Researcher: The target is a thiamine-binding protein domain-containing protein from Actinomycetota, possibly just one domain of it: MSRVRLEFTVEPFVDAQPGEHVLAAWRAVEGRGYTLSRGPFSSEAVVSAGEAPSLIQEVLRAALWGGATHVSFQVDVLDGDTP

The starting design is a 63-residue minibinder: GKVKVTEEDLREIRQQINAIRRQVRRELEESGEVSPEEIEEILKELDAIFLEPYRELLKLSRQ

The two are predicted to dock like this:
């Protein structure tokens, strides 16, 4: 099963605590059962390649609904599943 | 001379930090020497290292 590493940024960046634009994006990812790794300026998850397009759409919609003014995505195809 | 740091400059710096973070994760994963949990701990330490100088740049953008 092919996987991708999906990284996204949601701005404005809020150093102290995430705003609704970020929280909504996180809920979209975690709501599908994926685990987030959170950096200072981005979030990332390993997701199935088949689900990635619809998840990206959901994250973008959630972020915009929550007030995001900038959203970016980086998607890297991972070599196949390895235990 | 006075330096003006724009929001576009800050975004580019954030993107470069994210790229470094990706590269570090890749190298740790490829090494096979660290667990996923340890990788996350190392990345959190790296995050703290980046945040301090980033905050100084943010202050300059406010001048």
């Amino acid at each position: 099963m092919s996987r991708v590493r999906l990284e996204f940024t949601v701005e404005p960046f809020v150093d102290a605590q995430p705003g609704e634009h970020v929280l909504a994006a996180w809920r979209a990812v975690e709501g599908r059962g994926y685990t987030l790794s959170r950096g200072p300026f981005s979030s990332e998850a390993v997701v199935s390649a088949g689900e990635a397009p619809s998840l990206i759409q959901e994250v973008l919609r959630a972020a915009l609904w929550g007030g995001a003014t900038h959203v970016s995505f980086q998607v890297d195809v991972l070599d196949g599943d390895t235990p | 001379g006075k330096v003006k740091v724009t929001e576009e400059d800050l975004r580019e710096i954030r993107q470069q930090i994210n790229a470094i973070r990706r590269q570090v994760r890749r190298e740790l994963e490829e090494s096979g020497e660290v667990s996923p949990e340890e990788i996350e701990e190392i990345l959190k330490e790296l995050d703290a290292i980046f945040l301090e100088p980033y905050r100084e740049l943010l202050k300059l953008s406010r001048q």

How does it sit?

Modeller: All structures and binding changes here are computed predictions, not laboratory measurements. Two binder helices lie against the target's strands and neighbouring loops. Binder Arg14, Ile17, Asn18, Leu51 and Tyr54 surround target Phe41. Binder arginines form salt bridges with the target's acids: Arg11 and Arg14 with Glu11, Arg21 and Arg25 with Glu44, Arg22 with Glu7, and Arg55 with Asp15.

Researcher: Taking this as the reference, what happens with binder substitutions arginine 14 to tyrosine, isoleucine 17 to phenylalanine and asparagine 18 to tyrosine?

Modeller: They are predicted to impair binding. These first-helix positions all touch target Phe41, so three new rings may crowd it, but the variant has no reliable placement to confirm that.

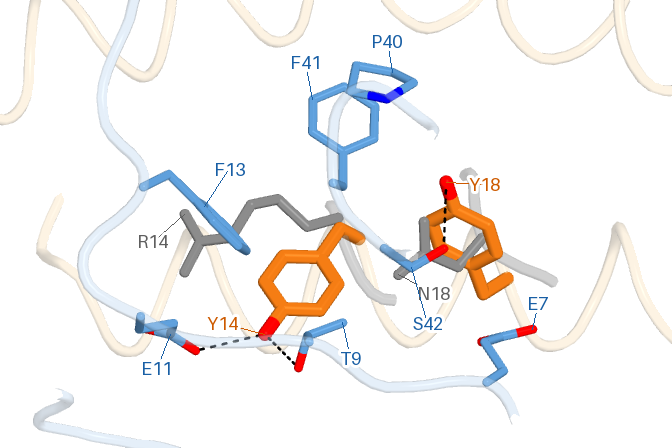
Arginine 14 to tyrosine and asparagine 18 to tyrosine near target Glu11 and Phe41, with old side chains gray, new ones orange and target residues blue. In every panel, a dashed line is a polar contact in that particular model; the discussion ignores those that don't recur across predictions.

Researcher: What about arginine 14 to glutamine, arginine 21 to isoleucine, arginine 25 to phenylalanine and glutamate 40 to leucine?

Modeller: This round is predicted to impair binding severely. The pose becomes uncertain. Neutral replacements cannot keep the salt bridges to target Glu11 and Glu44, nor can leucine keep the hydrogen bond to target Ser37.

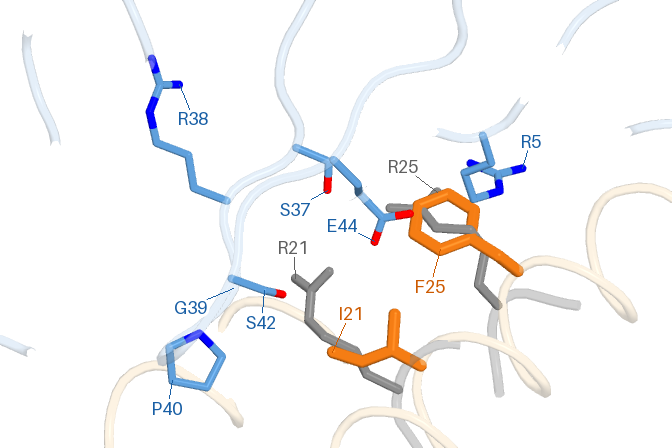
Arginine 25 to phenylalanine and arginine 21 to isoleucine, overlaid on the earlier pose near target Arg5 and Glu44.

Researcher: And arginine 14 to glutamine, arginine 21 to methionine and arginine 55 to lysine?

Modeller: The set is predicted to impair binding greatly. No dependable pose emerges. Lysine keeps the charge facing target Asp15, but the charges facing target Glu11 and Glu44 disappear, a plausible cause.

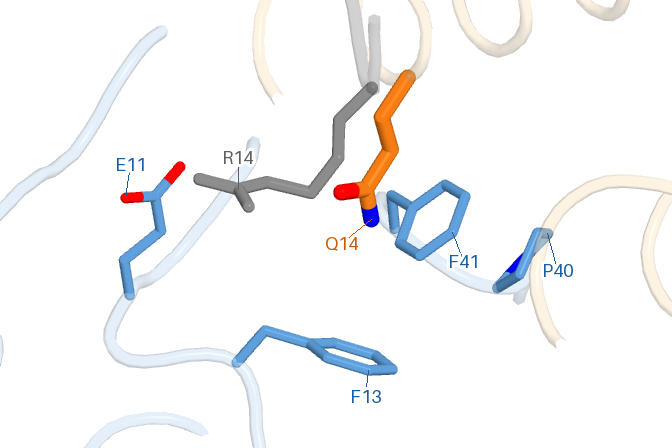
Arginine 14 to glutamine, overlaid on the earlier pose beside target Glu11 and Phe41.

Researcher: What does arginine 11 to lysine do alone?

Modeller: It is predicted to improve binding, and becomes the reference. Lysine keeps the salt bridge to target Glu11 and hydrogen bond to target His70, while lying closer against Glu11. Elsewhere, binder Phe50 reaches target Phe41 and the hydrogen bonds to target Ser37 vanish, so the gain may reflect a small repositioning.

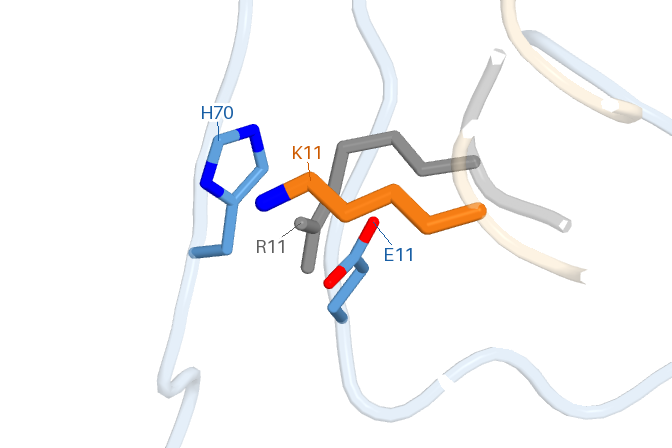
Arginine 11 to lysine beside target Glu11 and His70.

Researcher: Next, lysine 11 to tyrosine, arginine 22 to histidine and tyrosine 54 to alanine?

Modeller: Together they are predicted to impair binding sharply. The placement is unreliable, but the substitutions remove the positive partners of target Glu11 and Glu7 at those positions, and the ring covering target Phe13 and Phe41.

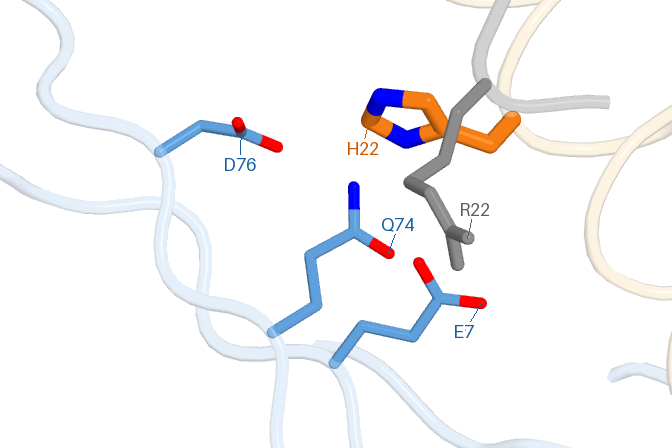
Arginine 22 to histidine near target Glu7 and Gln74.

Researcher: How about arginine 21 to lysine, proline 36 to serine and phenylalanine 50 to tyrosine?

Modeller: These are predicted to impair binding heavily. There is no trustworthy pose to explain why. Lysine may reach target Glu44 less well, or the added hydroxyl may sit poorly beside target Phe41. Binder Pro36 has no lasting target contact.

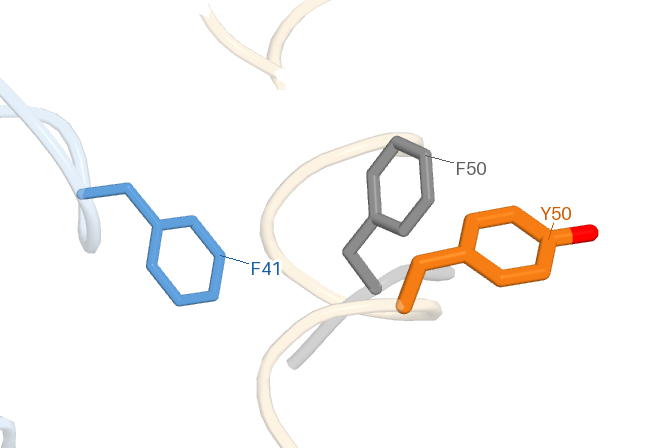
Phenylalanine 50 to tyrosine, overlaid on the earlier pose beside target Phe41.

Researcher: And lysine 11 to glycine, isoleucine 17 to phenylalanine, aspartate 47 to asparagine and leucine 51 to arginine?

Modeller: This combination is predicted to impair binding greatly. Glycine loses the bonds to target Glu11 and His70, and Arg51 keeps target Pro40 but loses Phe41. Binder Phe17 and Asn47 retain their predecessors' partners, so suspicion falls more on positions 11 and 51.

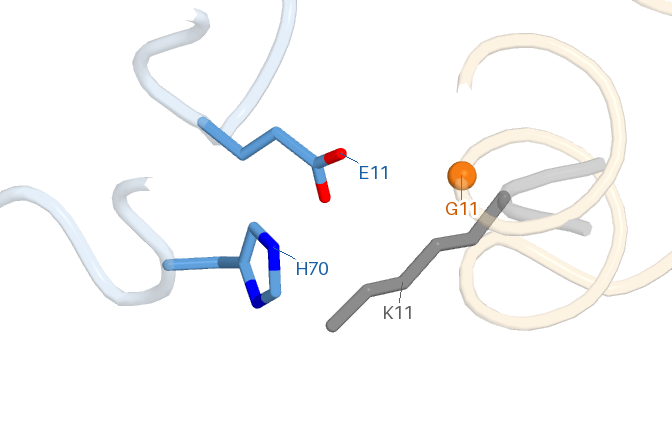
Lysine 11 to glycine near target Glu11 and His70.

Researcher: What about leucine 58 to tyrosine?

Modeller: It is predicted to leave binding about unchanged, so the reference stays. This second-helix leucine only grazes target Asp15, and tyrosine finds no stable partner.

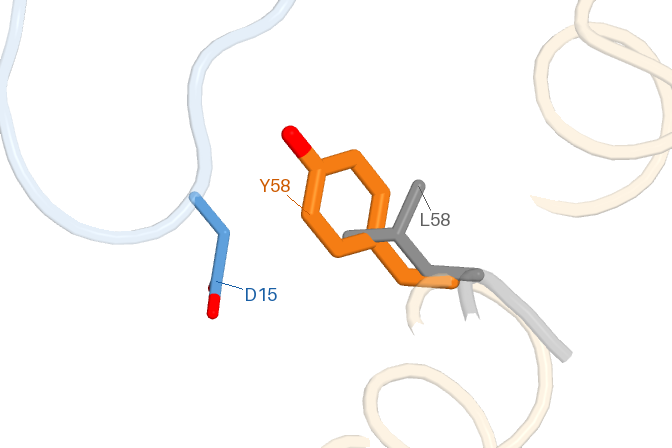
Leucine 58 to tyrosine near target Asp15.

Researcher: Then arginine 14 to glutamine, arginine 55 to leucine and leucine 58 to methionine?

Modeller: The trio is predicted to impair binding severely. Its pose is unresolved. Position 58 is peripheral in the reference, so losing the arginines that pair with target Glu11 and Asp15 is the likelier cause.

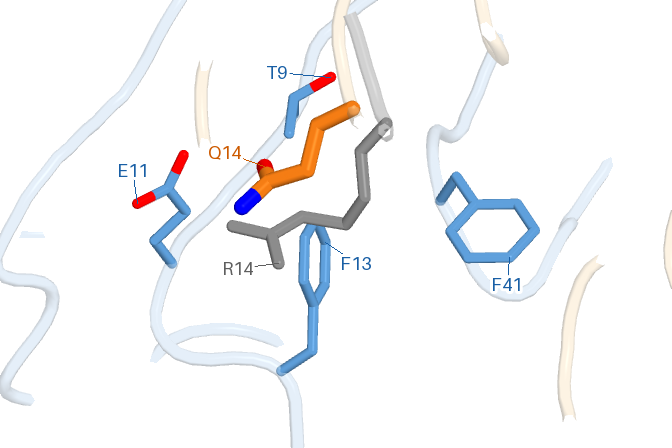
Arginine 14 to glutamine near target Glu11, Phe13 and Phe41.

Researcher: And isoleucine 17 to methionine, glutamate 29 to glutamine and leucine 58 to glutamate?

Modeller: They are predicted to impair binding drastically. Without a credible pose, the causes are guesses: a more flexible chain beside target Phe41, no salt bridge to target Arg5, and a repelling acid near target Asp15.

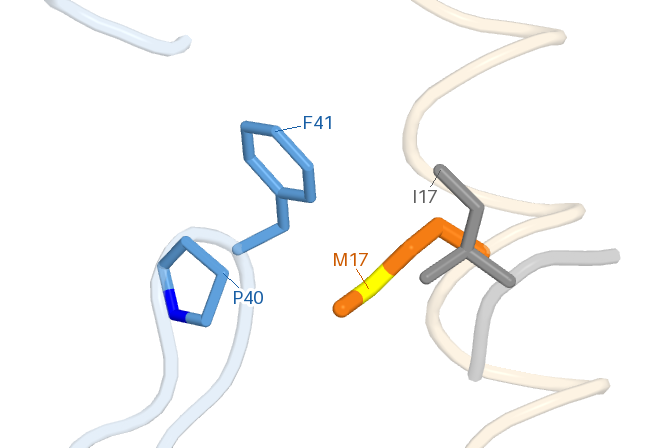
Isoleucine 17 to methionine beside target Pro40 and Phe41.

Researcher: What comes of lysine 11 to arginine, asparagine 18 to leucine and leucine 58 to tyrosine?

Modeller: This round is predicted to improve binding, and all three carry into the new reference. Leu18 trades asparagine's hydrogen bond with the target Phe41 backbone for wider packing against target Glu7, Phe41 and Ser42. Arg11 keeps lysine's contacts, Tyr58 now rests against target Asp15, and binder Gln15 gains a hydrogen bond to target Ser72. Given the earlier single substitutions at 11 and 58, leucine is the likeliest contributor, though it is not isolated.

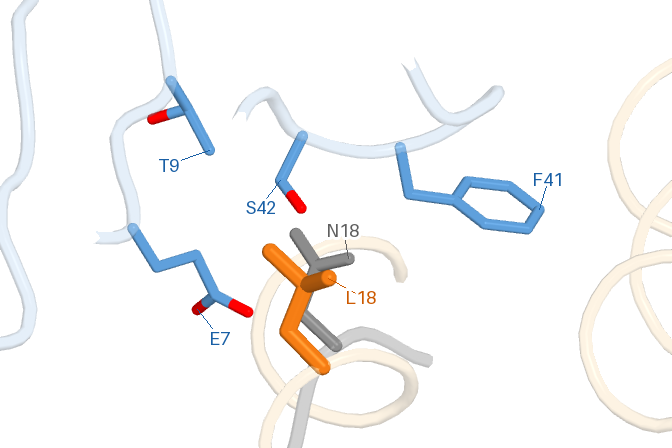
Asparagine 18 to leucine among target Glu7, Phe41 and Ser42.

Researcher: Now glutamate 30 to alanine, glutamate 40 to lysine, tyrosine 54 to phenylalanine and lysine 59 to arginine?

Modeller: The set is predicted to improve binding, and becomes the reference. Lys40 removes an acid near target Glu44, probably easing repulsion. Phe54 keeps tyrosine's contacts with target Phe13 and Phe41, without the polar hydroxyl. Binder positions 30 and 59 stay clear of the target. Meanwhile binder Arg14 leaves target Glu11 to lie against Thr9 and Phe41, hydrogen bonding to the latter's backbone. No single substitution can take the credit.

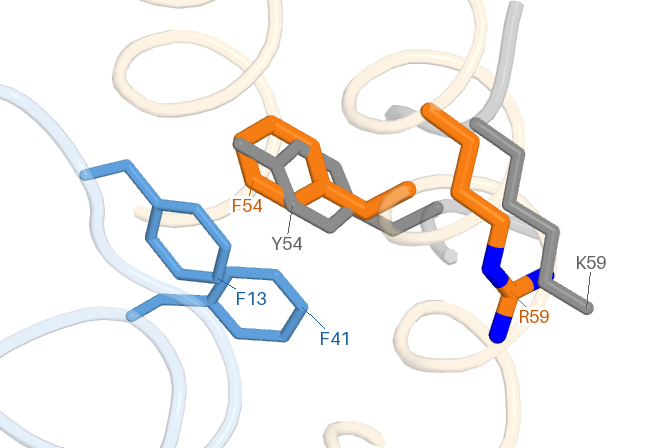
Tyrosine 54 to phenylalanine and lysine 59 to arginine, with target Phe13 and Phe41.

Researcher: What about arginine 14 to leucine, phenylalanine 50 to glutamine, phenylalanine 54 to glutamate and tyrosine 58 to arginine?

Modeller: These are predicted to impair binding greatly. No convincing pose remains. Polar chains replace the rings covering target Phe13 and Phe41, and leucine cannot supply arginine's hydrogen bond, which together probably dismantles the interface's core.

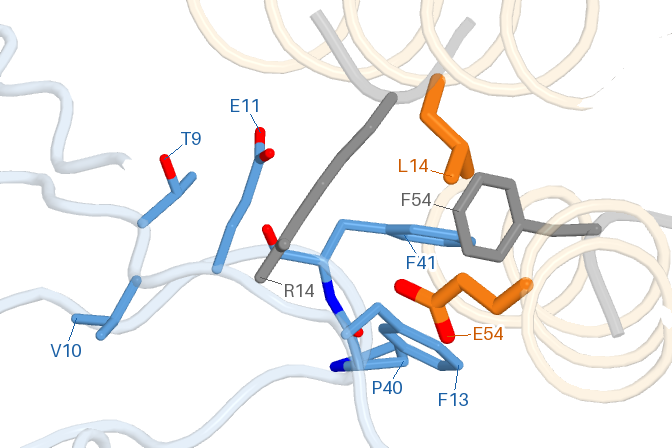
Arginine 14 to leucine and phenylalanine 54 to glutamate, overlaid on the earlier pose near target Phe13 and Phe41.

Researcher: And glutamate 7 to leucine, arginine 14 to tyrosine, arginine 25 to glutamate and phenylalanine 54 to histidine?

Modeller: This variant is predicted to impair binding severely. Its placement is uncertain. Any relief from removing an acid near target Glu11 may be outweighed by placing one opposite target Glu44 and changing two neighbours of target Phe41.

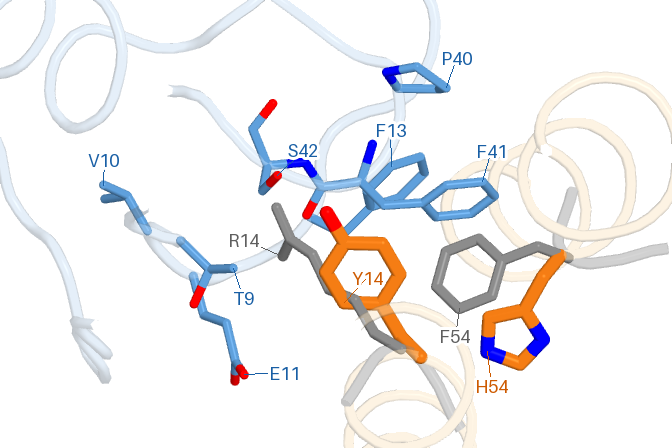
Arginine 14 to tyrosine and phenylalanine 54 to histidine, overlaid on the earlier pose near target Phe13 and Phe41.

Researcher: What does arginine 55 to glutamate do by itself?

Modeller: It is predicted to impair binding. The salt bridge to target Asp15 disappears, and glutamate hardly reaches that residue, as expected for like charges. A new hydrogen bond from binder Tyr58 to the target Phe13 backbone does not compensate.

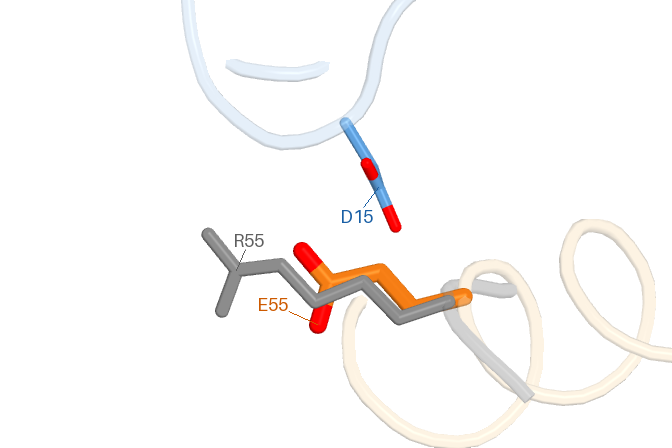
Arginine 55 to glutamate near target Asp15.

Researcher: Next, glutamate 7 to aspartate, isoleucine 17 to phenylalanine and arginine 22 to valine?

Modeller: They are predicted to impair binding sharply. Binder Asp7 sits clear of the target, and Phe17 still meets target Phe41. Short, neutral Val22 loses the salt bridge to target Glu7 and scarcely reaches Gln74. That is the clearest loss, although the larger ring at 17 may also cost something.

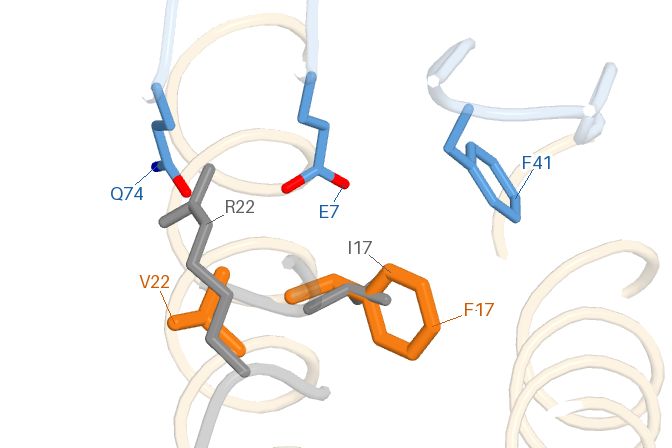
Arginine 22 to valine and isoleucine 17 to phenylalanine, with target Glu7, Phe41 and Gln74.

Researcher: How about valine 3 to isoleucine, proline 53 to phenylalanine, arginine 55 to glutamine and tyrosine 58 to leucine?

Modeller: Predicted binding is essentially unchanged, and the reference stands. Binder positions 3 and 53 remain off the interface. Gln55 replaces the salt bridge to target Asp15 with a hydrogen bond, and Leu58 keeps tyrosine's contacts with target Phe13 and Asp15. A positive charge at 55 therefore seems dispensable.

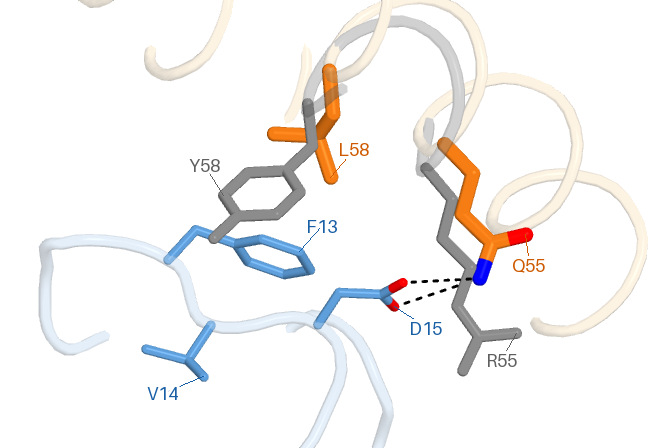
Tyrosine 58 to leucine and arginine 55 to glutamine near target Phe13 and Asp15.

Researcher: And glutamate 7 to arginine, arginine 14 to tyrosine, isoleucine 17 to valine and aspartate 47 to glycine?

Modeller: This round is predicted to impair binding heavily. Tyr14 hydrogen bonds to target Glu11 instead of the Phe41 backbone, Gly47 largely loses target Pro40 and Phe41, and binder Glu29 parts from target Arg5. Val17 still touches Phe41, while binder Arg7 only brushes target Pro12. The damage may be shared.

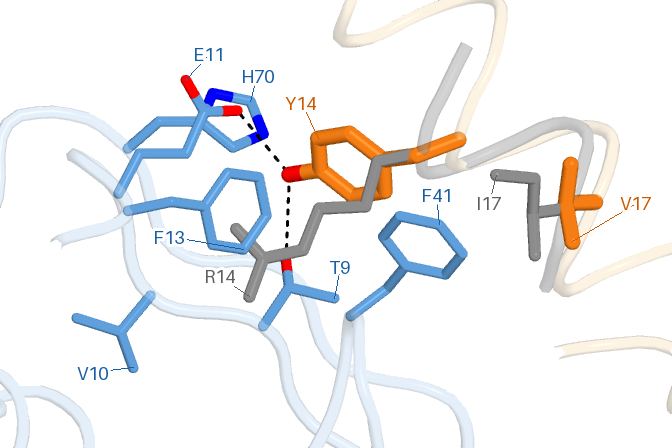
Arginine 14 to tyrosine and isoleucine 17 to valine near target Thr9, Glu11 and Phe41.

Researcher: What about arginine 14 to phenylalanine, arginine 55 to glutamine and tyrosine 58 to leucine?

Modeller: The combination is predicted to impair binding greatly. Phe14 touches target Thr9, Phe13 and Phe41 but cannot make arginine's hydrogen bond. Gln55 loses target Asp15, though Leu58 stays against that loop. Those two substitutions were tolerated in another combination, which points toward position 14.

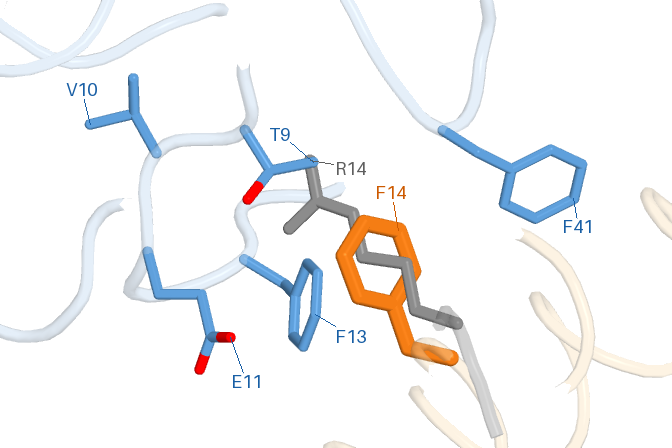
Arginine 14 to phenylalanine among target Thr9, Phe13 and Phe41.

Researcher: Which design comes out best overall?

Modeller: The current reference, predicted to bind far better than the start and with a confidently modelled interface. It carries Leu18, Ala30, Lys40, Phe54, Tyr58 and Arg59, with Arg11 restored.

Its sequence is: GKVKVTEEDLREIRQQILAIRRQVRRELEASGEVSPEEIKEILKELDAIFLEPFRELYRLSRQ

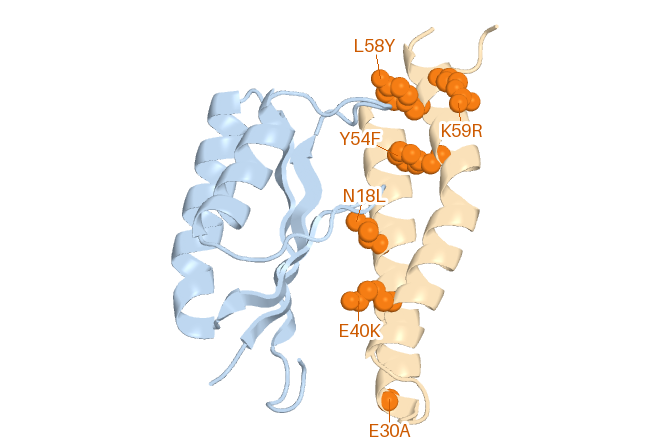
The final complex, with the target pale blue, the binder pale orange and side chains differing from the start as orange spheres.

Researcher: What does this target want from a binder?

Modeller: The predictions favor a hydrophobic pocket around target Phe41, built from binder Ile17, Leu18, Phe50, Leu51 and Phe54, with Phe54 and tyrosine or leucine at 58 covering target Phe13. They favor arginine at 14, which combines reach, charge and hydrogen bonding. Every variant replacing it fares worse, though always with other substitutions.

Around that core, they favor complementary charges: arginine or lysine at 11 for target Glu11, Arg22 for target Glu7, Arg21 and Arg25 for target Glu44, and Glu29 for target Arg5. Position 55 suits arginine, or sometimes glutamine, opposite target Asp15.

Avoid an acid at 55 and, on evidence from combined substitutions only, acids facing target Glu44, phenylalanine at 17, polar side chains at 50, 51 and 54, and stripping charge from the first helix's binding face.